Editing a nanobody against a DUF3168 domain-containing protein

Let's begin with the surface our nanobody covers. The target is a DUF3168 domain-containing protein from Sphingomonadaceae, and the site spans two helical stretches and the loops that follow them. Much of it is alanine, glycine and proline, with three arginines adding positive charge.

Here is the target: MSARDVLMAAVVARVRALPRLQGVTVFDAPPVRAGLPYVLVEEPVLAATGAQGWRGVEGRLTVTLADAGERPVRLRGLVDAVERGLATMPAAIGDGWRLGRMRLVRSRLVGSGGGDRWTGSAEFQLTMWRQDGETER

And here is the starting nanobody: QWQLVESGGGLVQAGGSLRLSCTASGFTISDQDMGWYRQTAGNEREWVAFIYNNMDSDYADSVKGRFTISRDNAKNTVYLQMNSLKPEDTAVYYCAAWRTLGAGLIQYWGQGTPVTVSS

Predicted starting complex, target first:
Amino acid sequence: MSARDVLMAAVVARVRALPRLQGVTVFDAPPVRAGLPYVLVEEPVLAATGAQGWRGVEGRLTVTLADAGERPVRLRGLVDAVERGLATMPAAIGDGWRLGRMRLVRSRLVGSGGGDRWTGSAEFQLTMWRQDGETER
Amino acid sequence: QWQLVESGGGLVQAGGSLRLSCTASGFTISDQDMGWYRQTAGNEREWVAFIYNNMDSDYADSVKGRFTISRDNAKNTVYLQMNSLKPEDTAVYYCAAWRTLGAGLIQYWGQGTPVTVSS
Repeated sequence: MSARDVLMAAVVARVRALPRLQGVTVFDAPPVRAGLPYVLVEEPVLAATGAQGWRGVEGRLTVTLADAGERPVRLRGLVDAVERGLATMPAAIGDGWRLGRMRLVRSRLVGSGGGDRWTGSAEFQLTMWRQDGETER
Repeated sequence: QWQLVESGGGLVQAGGSLRLSCTASGFTISDQDMGWYRQTAGNEREWVAFIYNNMDSDYADSVKGRFTISRDNAKNTVYLQMNSLKPEDTAVYYCAAWRTLGAGLIQYWGQGTPVTVSS
């Protein structure tokens, strides 16, 4: 599997496993219609960074959350859970890929829709590696 | 063959305390997220507490400030310290572990330990 495919699958599975997000729909593509609250795992921005013998990738991943209510009390809890959950991602994420620690770069929570809709976002920096079977020295 | 065995349940008066234990076999808990759930008759299991693999924790609102989840990696055991118990805390308590395999999620459960809180 590609680095992108492995990363997306692992992040979606991680977010779905978080107990505070039980019953919250997790999308990996923008929904046409969705109940609230929901989580969207956005497509990452990735760049190659490998040395000979290793395939390396670095990049950014954004998770967006949406909810309704006069105050974003529930959404604040969901954002916190996603931030803590992704900061503790397992290193082994499938197909021989290993994930470095995902580092939170930016967290935002903004209101819209006349004050009764809320959007949160958390952006992470990450690195991934896969050994090609041989490592040059 | 991951197995989880809960212990420490029993009868306690309101305001009292209990400590539940969950011992794992077939895997080491040091790299695992672990959690506690509870279930009353006729209802679905309710999340209680969660401990991340980095020792950070999270709690359901109904127990926050009264319950503490912790782990002892040397004993391969997860604990739930339950203080200021209320009759509403009466339930069968289950230990849980999660295994992520690619896009899949596998949950493992113990057999449960009953807790009764009397008035």

The structures are computed, and each edit's effect is inferred from how a model rates the interface, with nothing measured. Numbering runs sequentially along each chain, without an antibody scheme.

At the start, the binder's D33 forms a salt bridge with target R14, its D56 with target R84, and its D58 and D61 with target R20. Binder W47 and F50 rest against target P19, while binder Y52, N53 and N54 gather around target T88.

Our first mutant, M55->G, goes up against the starting design, and the predicted advantage is the mutant's. Neither side chain at this CDR2 position keeps a steady contact with the target, so the contacts don't explain the gain. Perhaps glycine lets the loop turn more easily. We carry it forward.

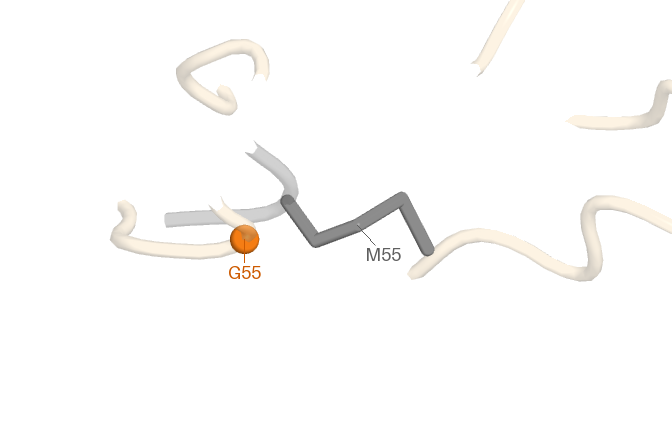
M55->G is shown with no target residue near enough to draw; in close-ups, old side chains are gray, new ones orange and target residues blue. In every panel, a dashed line is a polar contact in that particular model; the description keeps to bonds found in a majority of the models.

Think of Q32->Y, in CDR1, as a predicted upgrade to binding. Neither glutamine nor tyrosine holds on to the target. Elsewhere, binder Y52 now meets target L18, and binder D56 settles against target R84, which loses its hydrogen bond to the backbone of binder S57. The benefit may therefore be indirect. Y32 joins G55 in the best design so far.

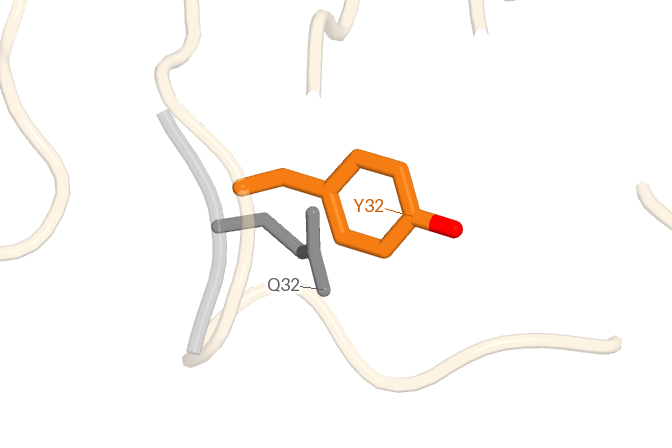
Q32->Y is shown with no target residue close enough to include.

Following G102->L, the binder is expected to bind much more weakly. This CDR3 glycine skims target A10, A13, A92, I93 and G94, whereas leucine presses against target M1 and G94. The salt bridge to target R84 also passes from binder D56 to D58. Leucine may be too bulky for so close an approach, and we keep glycine.

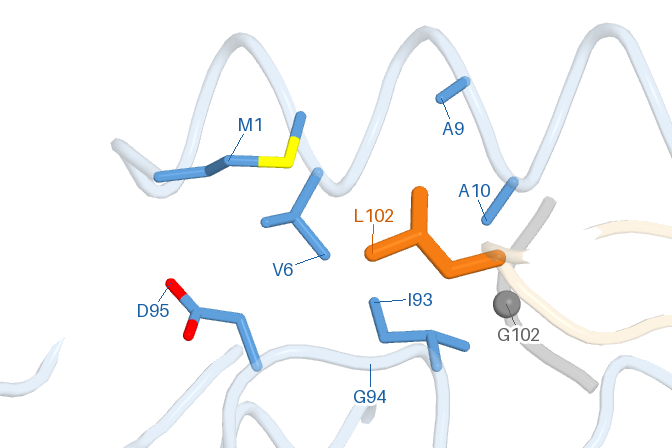
G102->L appears among target M1, V6, A9, A10, I93, G94 and D95.

With Y52->E, the modelled complex holds together far less tightly than with the best design so far. The tyrosine lies across target L18, R84, G85 and T88. The mutant cannot be placed reliably, so we have no new contacts to read. Glutamate might seem a natural partner for arginine, but it presumably cannot replace the ring's broad packing surface.

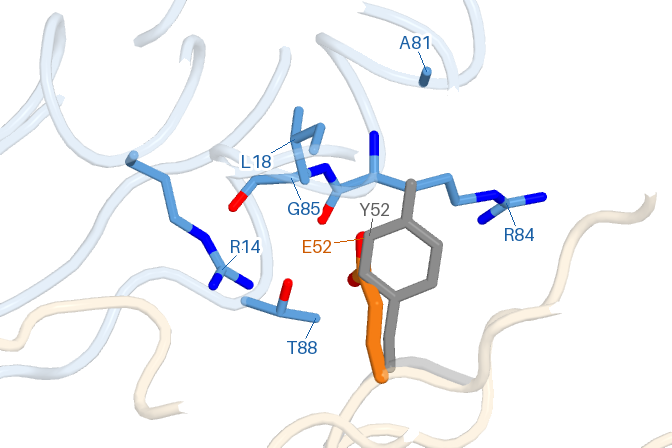
Y52->E is overlaid on the earlier design's pose, beside target R14, L18, A81, R84, G85 and T88.

If we apply N54->Y, predicted binding drops sharply. Both side chains sit against target T88, but the neighbors change: binder Y52 leaves target L18, binder N53 loses its hydrogen bond to target T88, and binder D56 stops packing against target R84. The large ring seems to unsettle the fit of CDR2.

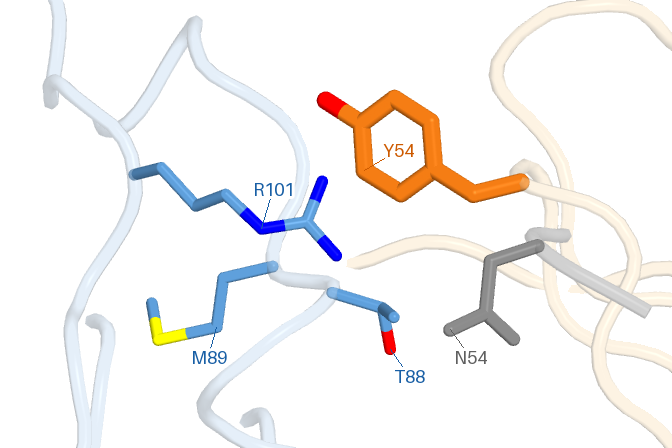
N54->Y is drawn with target T88, M89 and R101.

Under N53->F, computed binding is worse. Asparagine's hydrogen bond to the backbone of target T88 gives way to phenylalanine packing against that residue. Target R84 meanwhile gains bonds to binder S57 and D58 but loses packing with binder D56. Bulk may again be shifting the loop, so this edit is left behind.

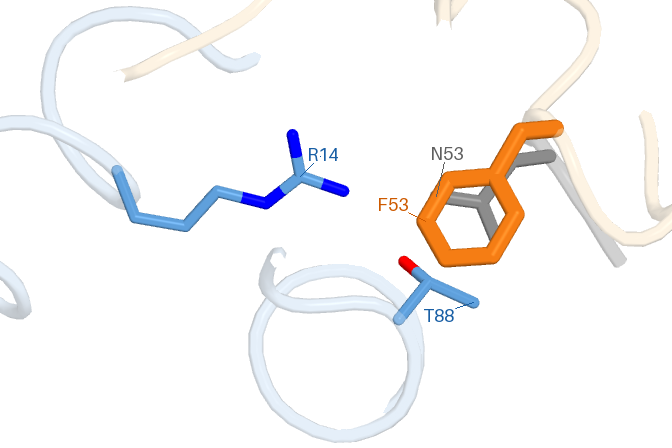
N53->F is shown near target R14 and T88.

Set G102->S against the best design so far, and the predicted advantage stays with the existing design. Where glycine only grazes the surface, serine contacts target V6 and hydrogen-bonds to the backbone of target I93 through both its backbone and its side chain. Binder L101 also reaches target I93, but binder D56 loses its salt bridge to target R84. Even a small side chain here may buy local contacts at the expense of the wider fit.

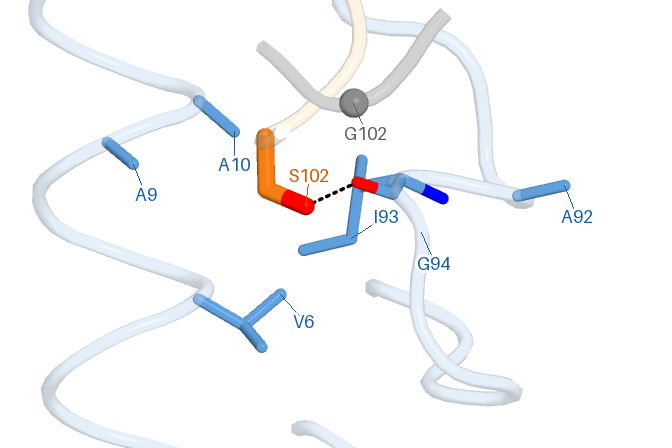
G102->S appears with target V6, A9, A10, A92, I93 and G94.

Think of Y52->W as a large downgrade to predicted binding. Tryptophan keeps tyrosine's contacts with target L18, R84 and G85 but misses T88, and binder D56 loses its packing against target R84. Being aromatic is apparently not enough; the ring's shape or its hydroxyl may matter too.

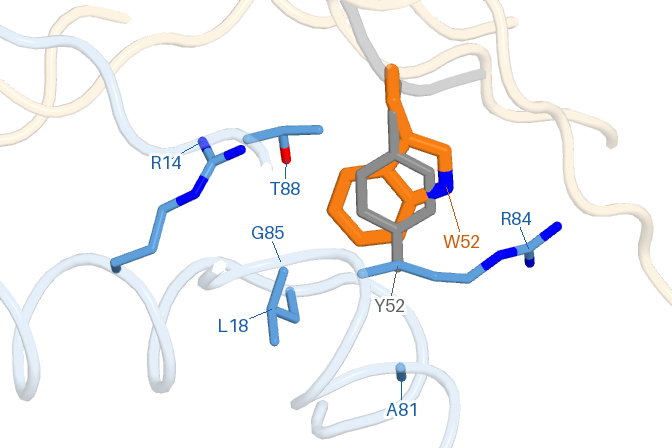
Y52->W is drawn among target R14, L18, A81, R84, G85 and T88.

Following N53->T, the binder is predicted to bind more strongly. Threonine gives up asparagine's hydrogen bond to the backbone of target T88 and merely brushes that residue, so the contacts don't account for the gain. Taken with phenylalanine, this suggests that a compact side chain matters more here than the bond does. The best design so far now carries Y32, T53 and G55.

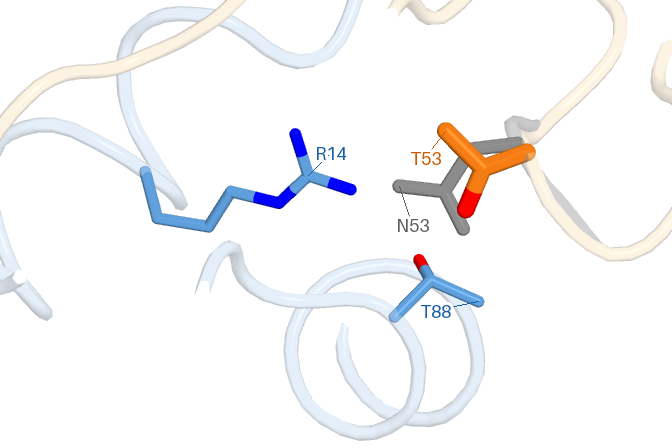
N53->T is shown beside target R14 and T88.

The complex with the T100->D mutant is predicted to be far weaker than with the best design so far. This CDR3 threonine leans against target R14, and with aspartate the model finds no dependable placement. Binder D33 already pairs with that arginine, so a second acid may sacrifice packing while crowding like charges together.

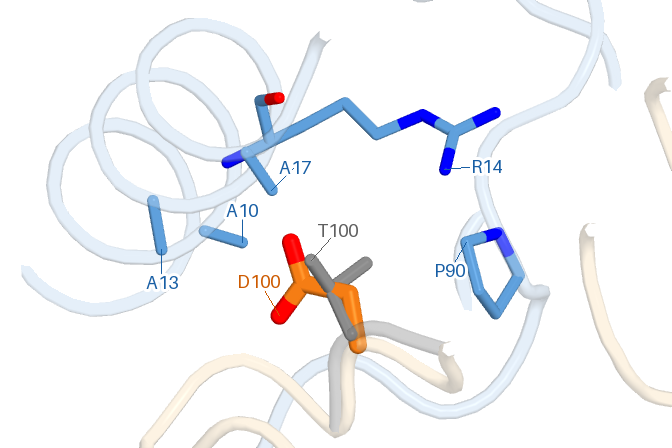
T100->D appears with target A10, A13, R14, A17 and P90.

If we apply Y52->W again, now alongside binder T53, expected binding falls steeply. Tyrosine here also hydrogen-bonds to the backbone of target A81. Tryptophan loses that bond and the contact with target L18, although it lies against target R84, G85 and T88 and hydrogen-bonds to T88. Two backgrounds now point to a specific fit for tyrosine.

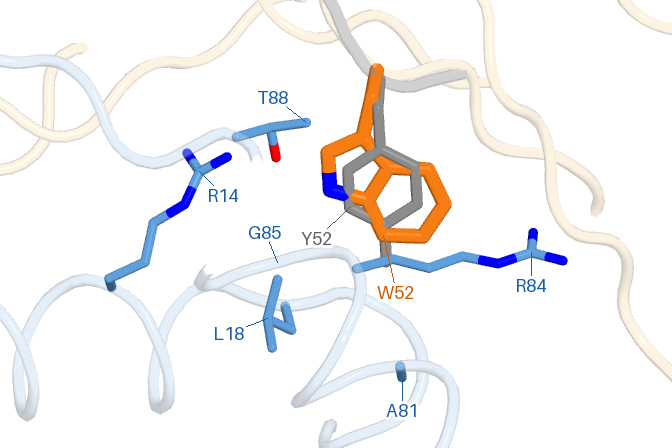
Y52->W is shown with target R14, L18, A81, R84, G85 and T88.

Under A103->F, modelled binding is worse. Alanine sits against target A9, and phenylalanine extends that contact to target M1 and V6. Touching more residues doesn't help, possibly because this stretch of CDR3 needs to lie close to the helix.

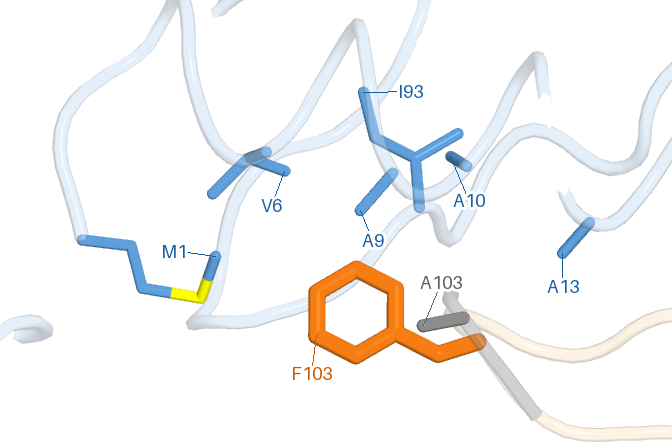
A103->F is drawn with target M1, V6, A9, A10, A13 and I93.

L101->Y versus the best design so far is a predicted tie. Both side chains make only glancing contact with target A92, which suggests that the interface asks little of this position. We keep leucine.

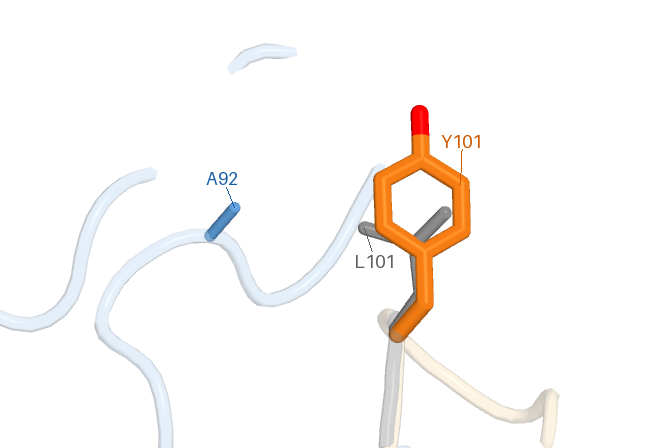
L101->Y appears next to target A92.

Think of D33->E as roughly neutral for predicted binding. Either acid forms the salt bridge with target R14. Binder W98 gains contacts with target A17, L18 and P19, while binder D58 loses packing against target R20 and binder G102 loses a backbone hydrogen bond to target A92. These shifts may cancel out, and aspartate stays.

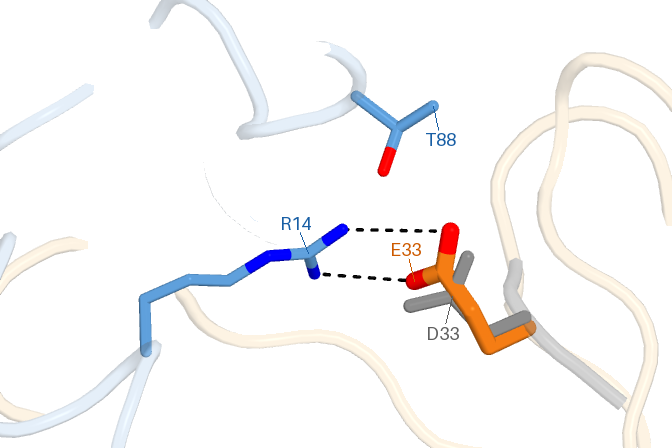
D33->E is shown with target R14 and T88.

Following S57->T, the binder is expected to bind about as strongly as before. Serine and threonine alike scarcely reach target R84, so the added methyl group seems to have little to do. We keep serine.

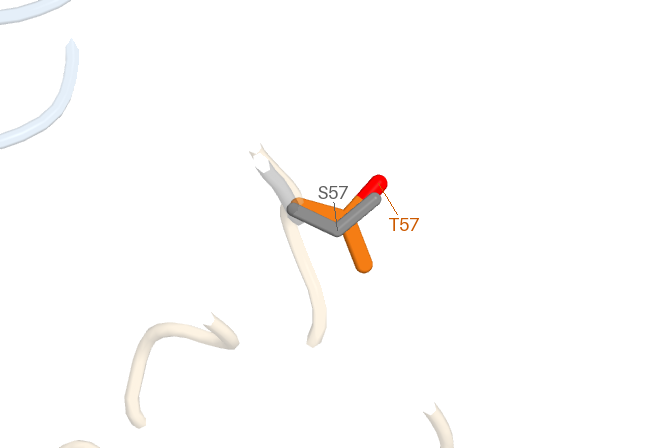
S57->T is shown with no target residue within drawing range.

With R99->N, the computed complex is much less tightly bound than with the best design so far. Both residues only graze target P90, which hardly explains so large a loss. However, the backbone hydrogen bond between binder G102 and target A92 disappears. Arginine may support the shape of CDR3, though that bond is unlikely to be the whole story, since D33->E loses it with little effect.

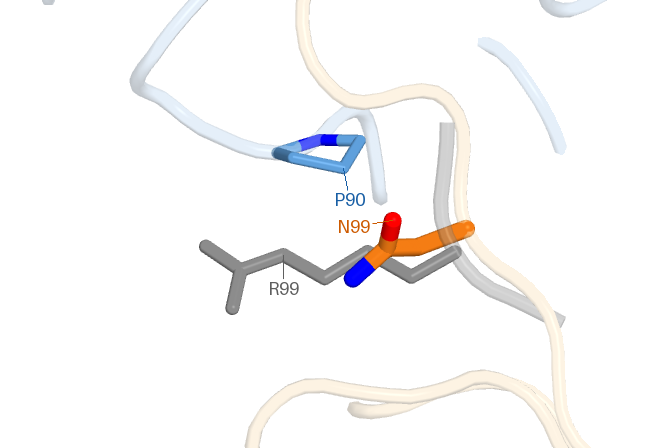
R99->N is drawn beside target P90.

The best design overall combines Q32->Y, N53->T and M55->G. It has a confidently modelled interface and is predicted to bind far better than the start.

Here is its sequence: QWQLVESGGGLVQAGGSLRLSCTASGFTISDYDMGWYRQTAGNEREWVAFIYTNGDSDYADSVKGRFTISRDNAKNTVYLQMNSLKPEDTAVYYCAAWRTLGAGLIQYWGQGTPVTVSS

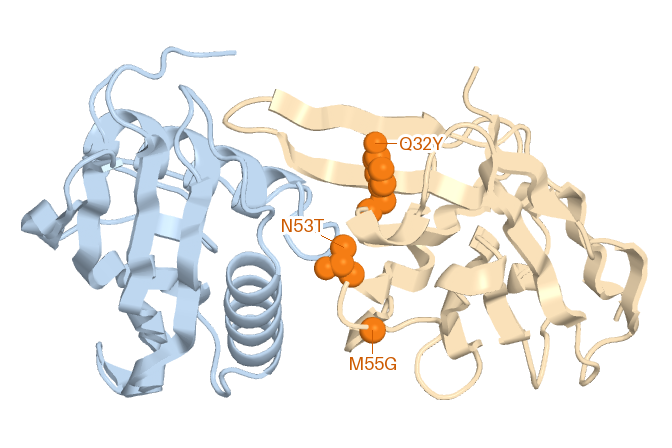
The final complex shows the target in pale blue and the binder in pale orange, with side chains that differ from the start as orange spheres.

So what does this target want? The predictions favor tyrosine at binder position 52, spanning target L18, R84, G85 and T88 and bonding to the backbone of target A81. They favor acids facing the arginines: aspartate or glutamate at binder 33 for target R14, with binder D56 at target R84 and binder D58 at target R20. Those last two are untested by edits, as are binder W47 and F50, which cover target P19, and binder Y59, whose backbone bonds to target R20.

In the binder's CDR2, the predictions favor compact residues, T53, N54 and G55, and in CDR1 they favor Y32 despite its lack of steady contact. In CDR3 they favor keeping R99, with T100 against target R14 and the binder's small G102 and A103 close to the surface. They argue against large rings at binder 53, 54 or 103, acids at 52 or 100, tryptophan at 52, and even a small side chain at 102.